Target, an ABM domain-containing protein from an unclassified Pseudonocardia (possibly one domain of it): MSVVKIHVLAIPDAHHAELEERFTACRAAEHLADVPGFRSVELLRPTAGSPHYFLLSHWDDDAAYCDWLAHGRETAHGTTAHSTTYRAMTTTSVDLLEFDVVEPKRP
Starting design, an 83-residue minibinder: MKKKYSVELTPSMLMLFLLFSYELLEMESEEEHREEARELAERFVEMLASDMSDEEKFEEFNRLMDEQEAFLERYRAERAAAA

The site on the target combines helix residues (among them Glu18, Leu19, Arg22, Phe23, Trp68 and Leu69), strand residues (His7, Leu55 and Thr85 to Ala88) and nearby loops (Ile11, Pro12, His15, Gly72, Arg73). It is largely nonpolar, with arginines and histidines around it. The binder meets it with a short strand, the long helix 1 and helix 3, while helix 2 stays mostly at the edge. Every effect noted here is read from the interface score of a structure prediction model, and the structures are modelled too; nothing is measured at the bench.

The first design carries p.Leu18Asn, in helix 1 of the binder. Leu18 lies against the target's Trp68 and Gly72. Predicted affinity decreases, and the starting design stays the current lead. Asn18 has no confidently modelled position, so no new contacts can be read. Asparagine is shorter and more polar than leucine, and probably offers Trp68 too little nonpolar surface.

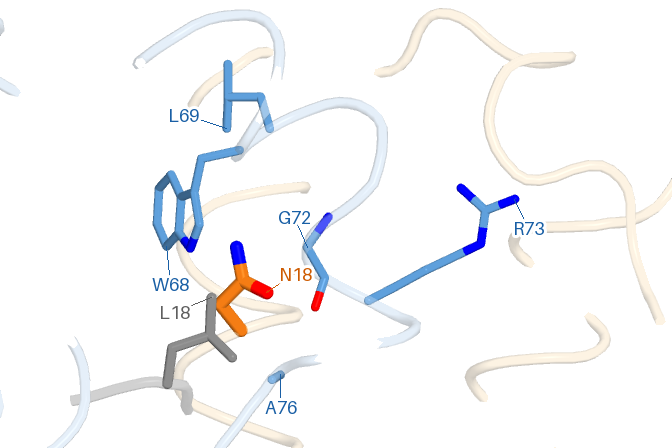
Close-up of p.Leu18Asn, with the old side chain in gray, the new one in orange and the target's Trp68, Leu69, Gly72, Arg73 and Ala76 in blue. Each close-up shows one of several predicted models, with close polar atoms joined by dashes; only those that persist from model to model count as bonds in the text.

Next comes p.Ser12Thr, at the start of helix 1. Ser12 hydrogen-bonds through its side chain to His7 and Asp95 of the target, including the backbone of Asp95, and its own backbone bonds to His7. The design scores above the starting one and becomes the current lead, so Thr12 is carried forward. Thr12 keeps the side-chain bonds, though the bond from its backbone is no longer seen. The likely gain is threonine's extra methyl group, which adds nonpolar surface without giving up the hydroxyl.

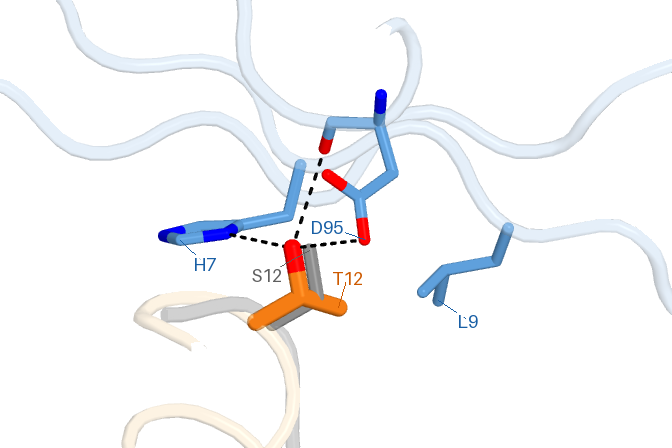
Close-up of p.Ser12Thr, showing the target's His7, Leu9 and Asp95.

The mutation p.Met15Phe sits one turn further along helix 1. Met15 packs against His7, Leu55 and Trp68 of the target. Predicted affinity holds level, and the lead keeps its methionine. Phe15 touches the same three residues and adds Val41, Ser57 and Tyr65, while the binder's Leu19 loses its contact with the target's Leu32. Both side chains are large and nonpolar, which may be why the pocket accepts either.

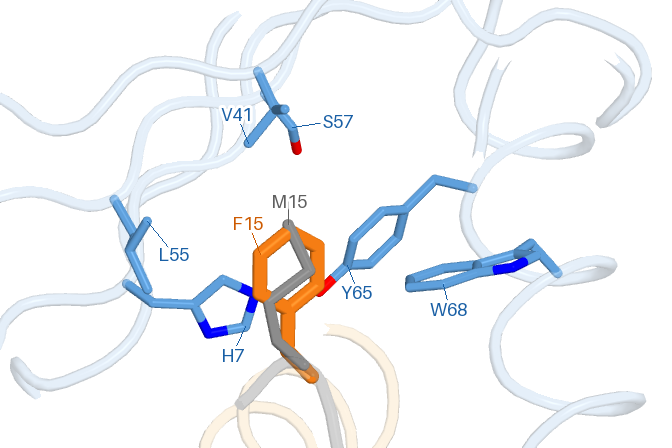
Close-up of p.Met15Phe, showing the target's His7, Val41, Leu55, Ser57, Tyr65 and Trp68.

p.Met1Leu changes the first residue of the binder, in a loop where Met1 has no lasting contact with the target. The score is essentially unchanged, and Met1 stays. Leu1 finds no partner on the target either. With one nonpolar residue replacing another away from the interface, little effect is to be expected.

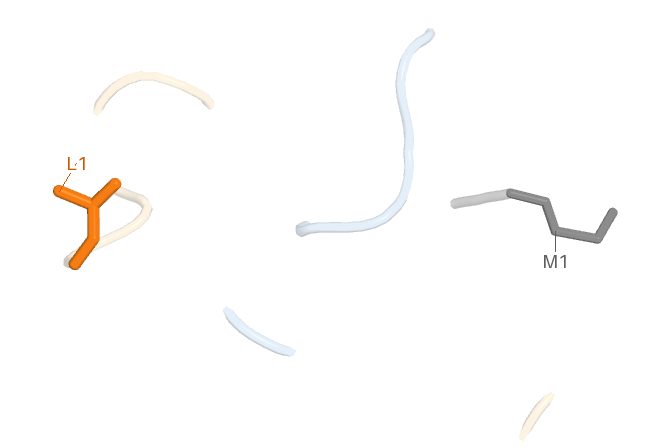
Close-up of p.Met1Leu, with the old binder laid onto the new pose; no target residue is close enough to be drawn.

In helix 3, p.Met65Val alters a residue that lies against the target's Arg22. This design scores below the current lead, and Met65 is retained. Val65 still reaches Arg22, and the binder's Glu55 even gains a contact with the target's His15. The list of contacts therefore does not account for the loss; valine's smaller side chain may simply cover less of Arg22.

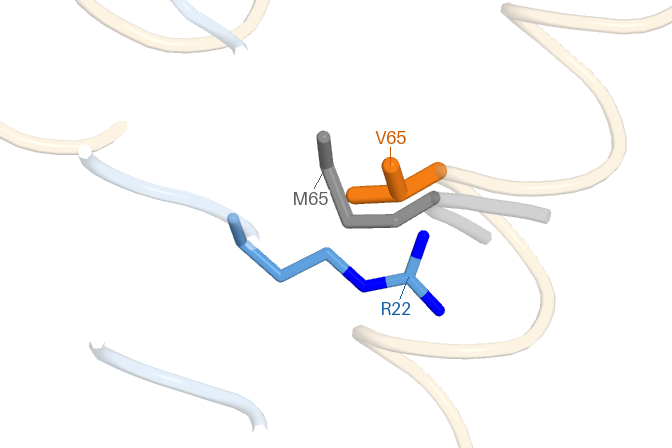
Close-up of p.Met65Val, showing the target's Arg22.

p.Leu14Met is a change in helix 1, where Leu14 packs on Leu69 and Arg73 of the target. Predicted affinity neither rises nor falls appreciably, so Leu14 stays in the lead. Met14 touches the same two residues. The two side chains are similar in size and both nonpolar, which fits the flat result.

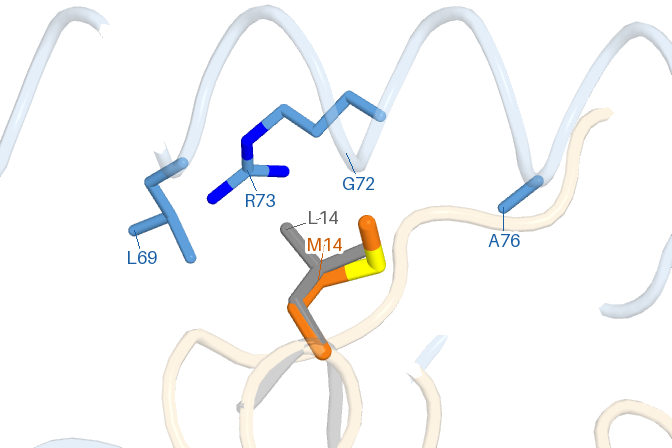
Close-up of p.Leu14Met, showing the target's Leu69, Gly72, Arg73 and Ala76.

A double mutation follows: p.Pro11Asp + p.Phe58Leu. Pro11, at the start of helix 1, packs on the target's Leu69 and Leu96; Phe58, in helix 3, packs on its Ile11, His15 and Leu19. Predicted affinity decreases by a large margin, and neither change is kept. Neither new side chain is placed with confidence. A charged aspartate facing two leucines and a leucine lacking the aromatic ring are both plausible causes, but this design cannot separate them.

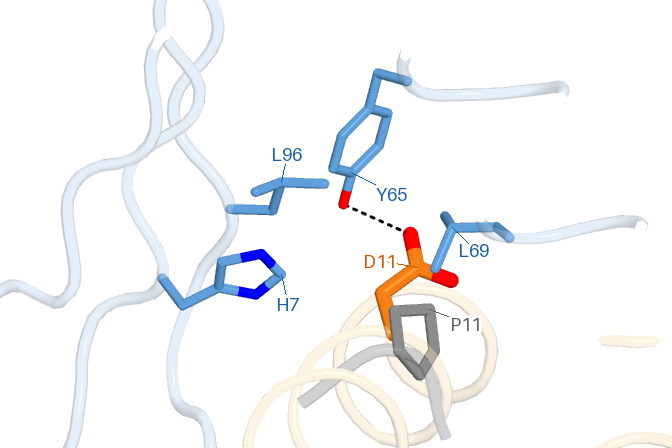
Close-up of p.Pro11Asp from the double mutant, showing the target's His7, Tyr65, Leu69 and Leu96.

p.Phe58Lys tests position 58 alone. Phe58 again packs on Ile11, His15 and Leu19 of the target. The design scores far below the current lead, which keeps its phenylalanine. Lys58 has no reliable modelled placement. A positive charge is probably a poor replacement for an aromatic ring among these mostly nonpolar neighbors.

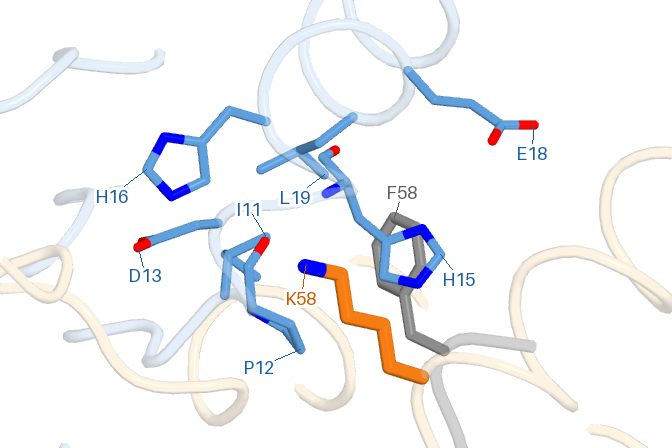
Close-up of p.Phe58Lys, with the variant laid onto the earlier design's pose and the target's Ile11, Pro12, Asp13, His15, His16, Glu18 and Leu19 shown.

p.Asn62Ser lies one turn further along helix 3. Asn62 hydrogen-bonds to Glu18 and Arg22 of the target and packs on Glu18. Predicted affinity increases by a large margin, and the design with Ser62 becomes the current lead. Ser62 keeps hydrogen bonds to both residues, and its backbone also bonds to Arg22. Serine is smaller yet still polar, so it may fit more easily here, but the contacts alone do not explain so large a gain.

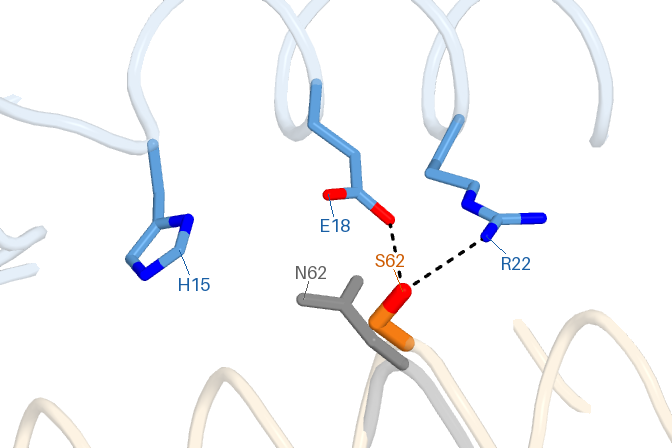
Close-up of p.Asn62Ser, showing the target's His15, Glu18 and Arg22.

Two mutations in helix 1 are made together: p.Met13Gln + p.Leu18Arg. Met13 has no lasting contact with the target, while Leu18 packs on its Trp68 and Gly72. The pair scores above the current lead, and both changes are carried forward. Gln13 still touches nothing on the target. Arg18 keeps the contacts with Trp68 and Gly72, and its side chain hydrogen-bonds to the backbone of Leu69 and Ala70. The binder's Leu9 also gains backbone pairing with the target's Arg87 and Met89, although a few contacts of Leu14, Phe17 and Tyr22 are lost. Arginine's long side chain, able both to pack and to hydrogen-bond, is a likely contributor, but the pair was not split, so the share of each mutation is unknown.

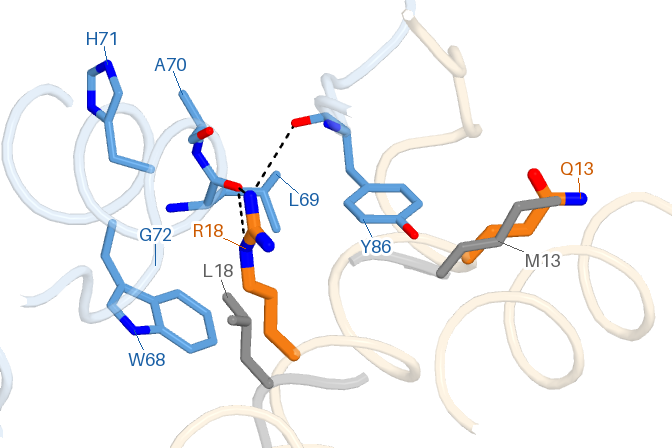
Close-up of p.Met13Gln + p.Leu18Arg, showing the target's Trp68, Leu69, Ala70, His71, Gly72 and Tyr86.

p.Arg38Glu reverses a charge in helix 2, where Arg38 only grazes Thr80 and Ser83 of the target. The outcome is a tie, and Arg38 remains. Glu38 makes similarly slight contact with Arg73, His82 and Ser83. Elsewhere, the binder's Ser6 gains a hydrogen bond to Arg87, Leu9 a contact with Tyr86 and Leu25 one with Arg73. With so little contact before or after, the charge at this position probably counts for little.

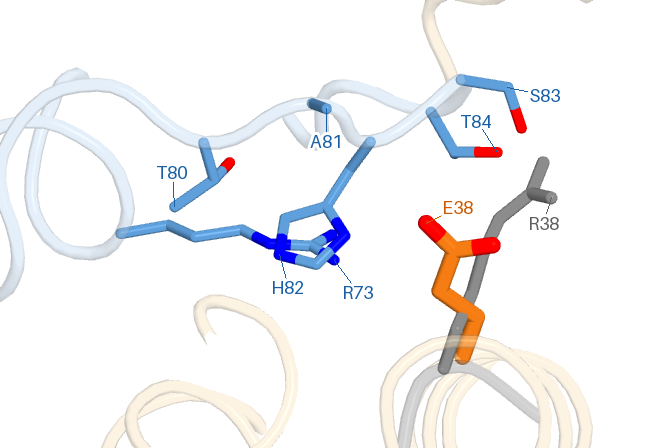
Close-up of p.Arg38Glu, showing the target's Arg73, Thr80, Ala81, His82, Ser83 and Thr84.

p.Arg79Lys falls near the end of the binder, at a helix 3 residue with no lasting contact with the target. Predicted affinity is unchanged, and Arg79 stays. Lys79 makes no contact either, though the binder's Glu28 now hydrogen-bonds to and packs on the target's His82. The swap keeps the positive charge and lies away from the interface, in line with the flat result.

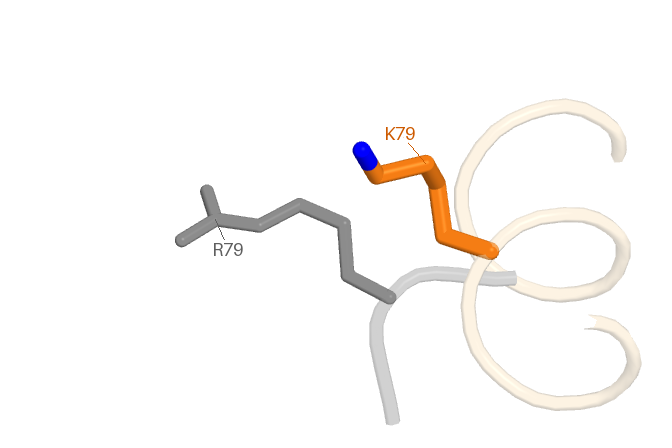
Close-up of p.Arg79Lys; no target residue is close enough to be drawn.

p.Met15Phe is tried again, now alongside Thr12, Gln13, Arg18 and Ser62. In this lead Met15 packs on the target's His7, Leu55, Trp68 and Leu69. Once more the design scores on a par with the current lead, and Met15 is kept. Phe15 holds all four contacts and adds Ser57 and Tyr65, while the binder's Leu19 gains Phe23 and Ala28. As before, two large nonpolar side chains seem interchangeable here, and additional contacts bring no visible gain.

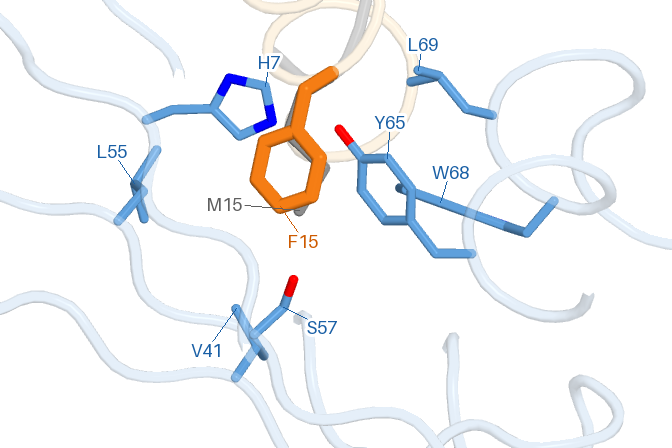
Close-up of p.Met15Phe in the later lead, showing the target's His7, Val41, Leu55, Ser57, Tyr65, Trp68 and Leu69.

With p.Phe58Glu the notebook returns to helix 3. Phe58 now packs on Ile11, Pro12, His15, Glu18 and Leu19 of the target. Predicted affinity drops steeply, and Phe58 remains in the lead. Glu58 cannot be placed with confidence. A negative charge probably suits these nonpolar neighbors badly, and it would also sit near the target's Glu18, which is negative itself.

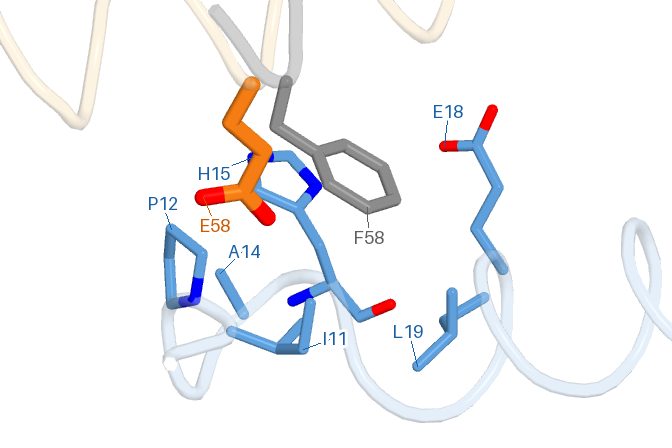
Close-up of p.Phe58Glu, with the variant laid onto the earlier design's pose and the target's Ile11, Pro12, Ala14, His15, Glu18 and Leu19 shown.

p.Glu23Pro affects helix 1, where Glu23 forms a salt bridge with Arg27 of the target and packs on its His31. The score stays level with the lead, which keeps Glu23. Pro23 has no lasting contact with the target, and the binder's Arg18 loses its bond to the backbone of Ala70. Proline often disturbs helices, so a tie is surprising, and the contacts do not explain it. The salt bridge may add little to the score.

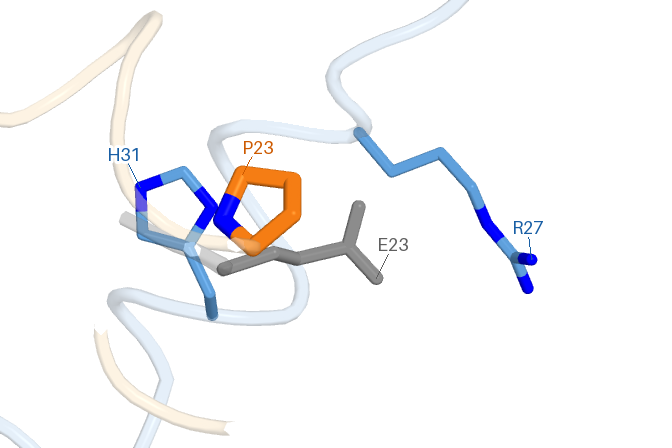
Close-up of p.Glu23Pro, showing the target's Arg27 and His31.

p.Glu42Ala removes a charged side chain from helix 2. Glu42 comes only marginally close to Thr84 and Tyr86 of the target. No real change in predicted affinity follows, and Glu42 is left in place. Ala42 has no lasting contact. So slight a contact probably had little to lose.

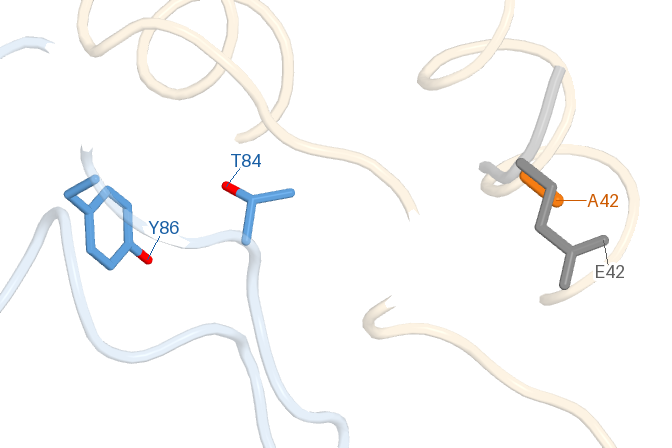
Close-up of p.Glu42Ala, showing the target's Thr84 and Tyr86.

p.Glu23Phe puts an aromatic residue where Glu23 pairs with the target's Arg27 and packs on His31. The design matches the current lead without passing it, and Glu23 stays. Phe23 settles on no target residue, and Arg18 of the binder again loses its bond to the backbone of Ala70. As with proline, losing the salt bridge carries no visible cost, which suggests that it contributes little to the score.

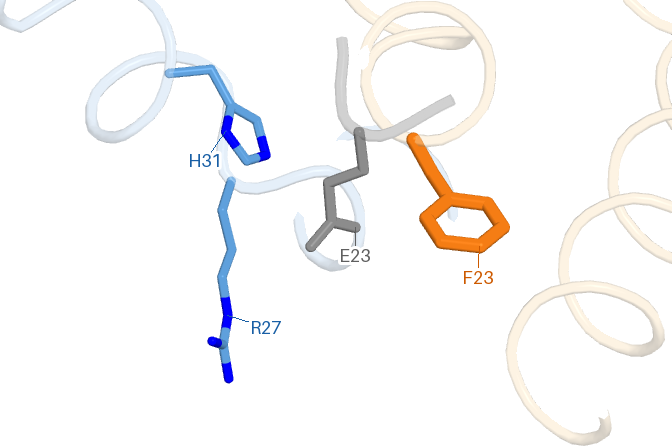
Close-up of p.Glu23Phe, showing the target's Arg27 and His31.

The best design overall is therefore the lead carrying p.Ser12Thr, p.Met13Gln, p.Leu18Arg and p.Asn62Ser, and it scores far above the starting design.

Final design: MKKKYSVELTPTQLMLFRLFSYELLEMESEEEHREEARELAERFVEMLASDMSDEEKFEEFSRLMDEQEAFLERYRAERAAAA

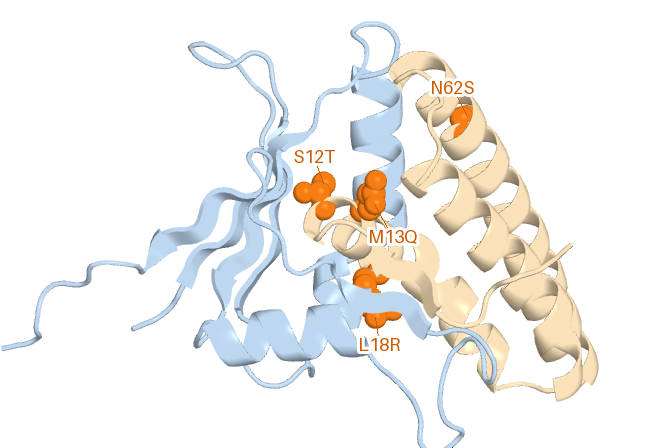
The whole final complex, with the target in pale blue, the binder in pale orange and the side chains that differ from the start as orange spheres.

Taken together, the predictions favor a binder that fills the target's nonpolar patches and adds hydrogen bonds at their edges. Position 58 is the clearest case: it calls for phenylalanine against Ile11, Pro12, His15 and Leu19, and a charge of either sign is to be avoided. Leucine there remains unresolved, since it was tried only together with Pro11Asp; for the same reason, aspartate at position 11 is suspect rather than excluded.

Position 62 favors a small polar residue, with serine well ahead of asparagine beside Glu18 and Arg22. Position 12 favors threonine, which bonds to His7 and Asp95 and brings a methyl group. Position 18 needs reach along Trp68: asparagine falls short of leucine, while arginine looks promising, with the reservation that it arrived together with Gln13. Position 65 prefers methionine to the smaller valine over Arg22. Positions 14 and 15 need large nonpolar side chains, but the exact choice matters little.

Positions 1, 23, 38, 42 and 79 tolerate the changes tried, so they are poor places to look for gains and may be free to serve other needs. In the final model, the binder's strand also pairs with the target's Thr85, Arg87 and Met89, Phe20 packs on Arg22, Phe23 and Cys26, and Asp66 forms a salt bridge with Arg22. None of these was tested by mutation, so keeping them is a sensible default rather than a demonstrated need.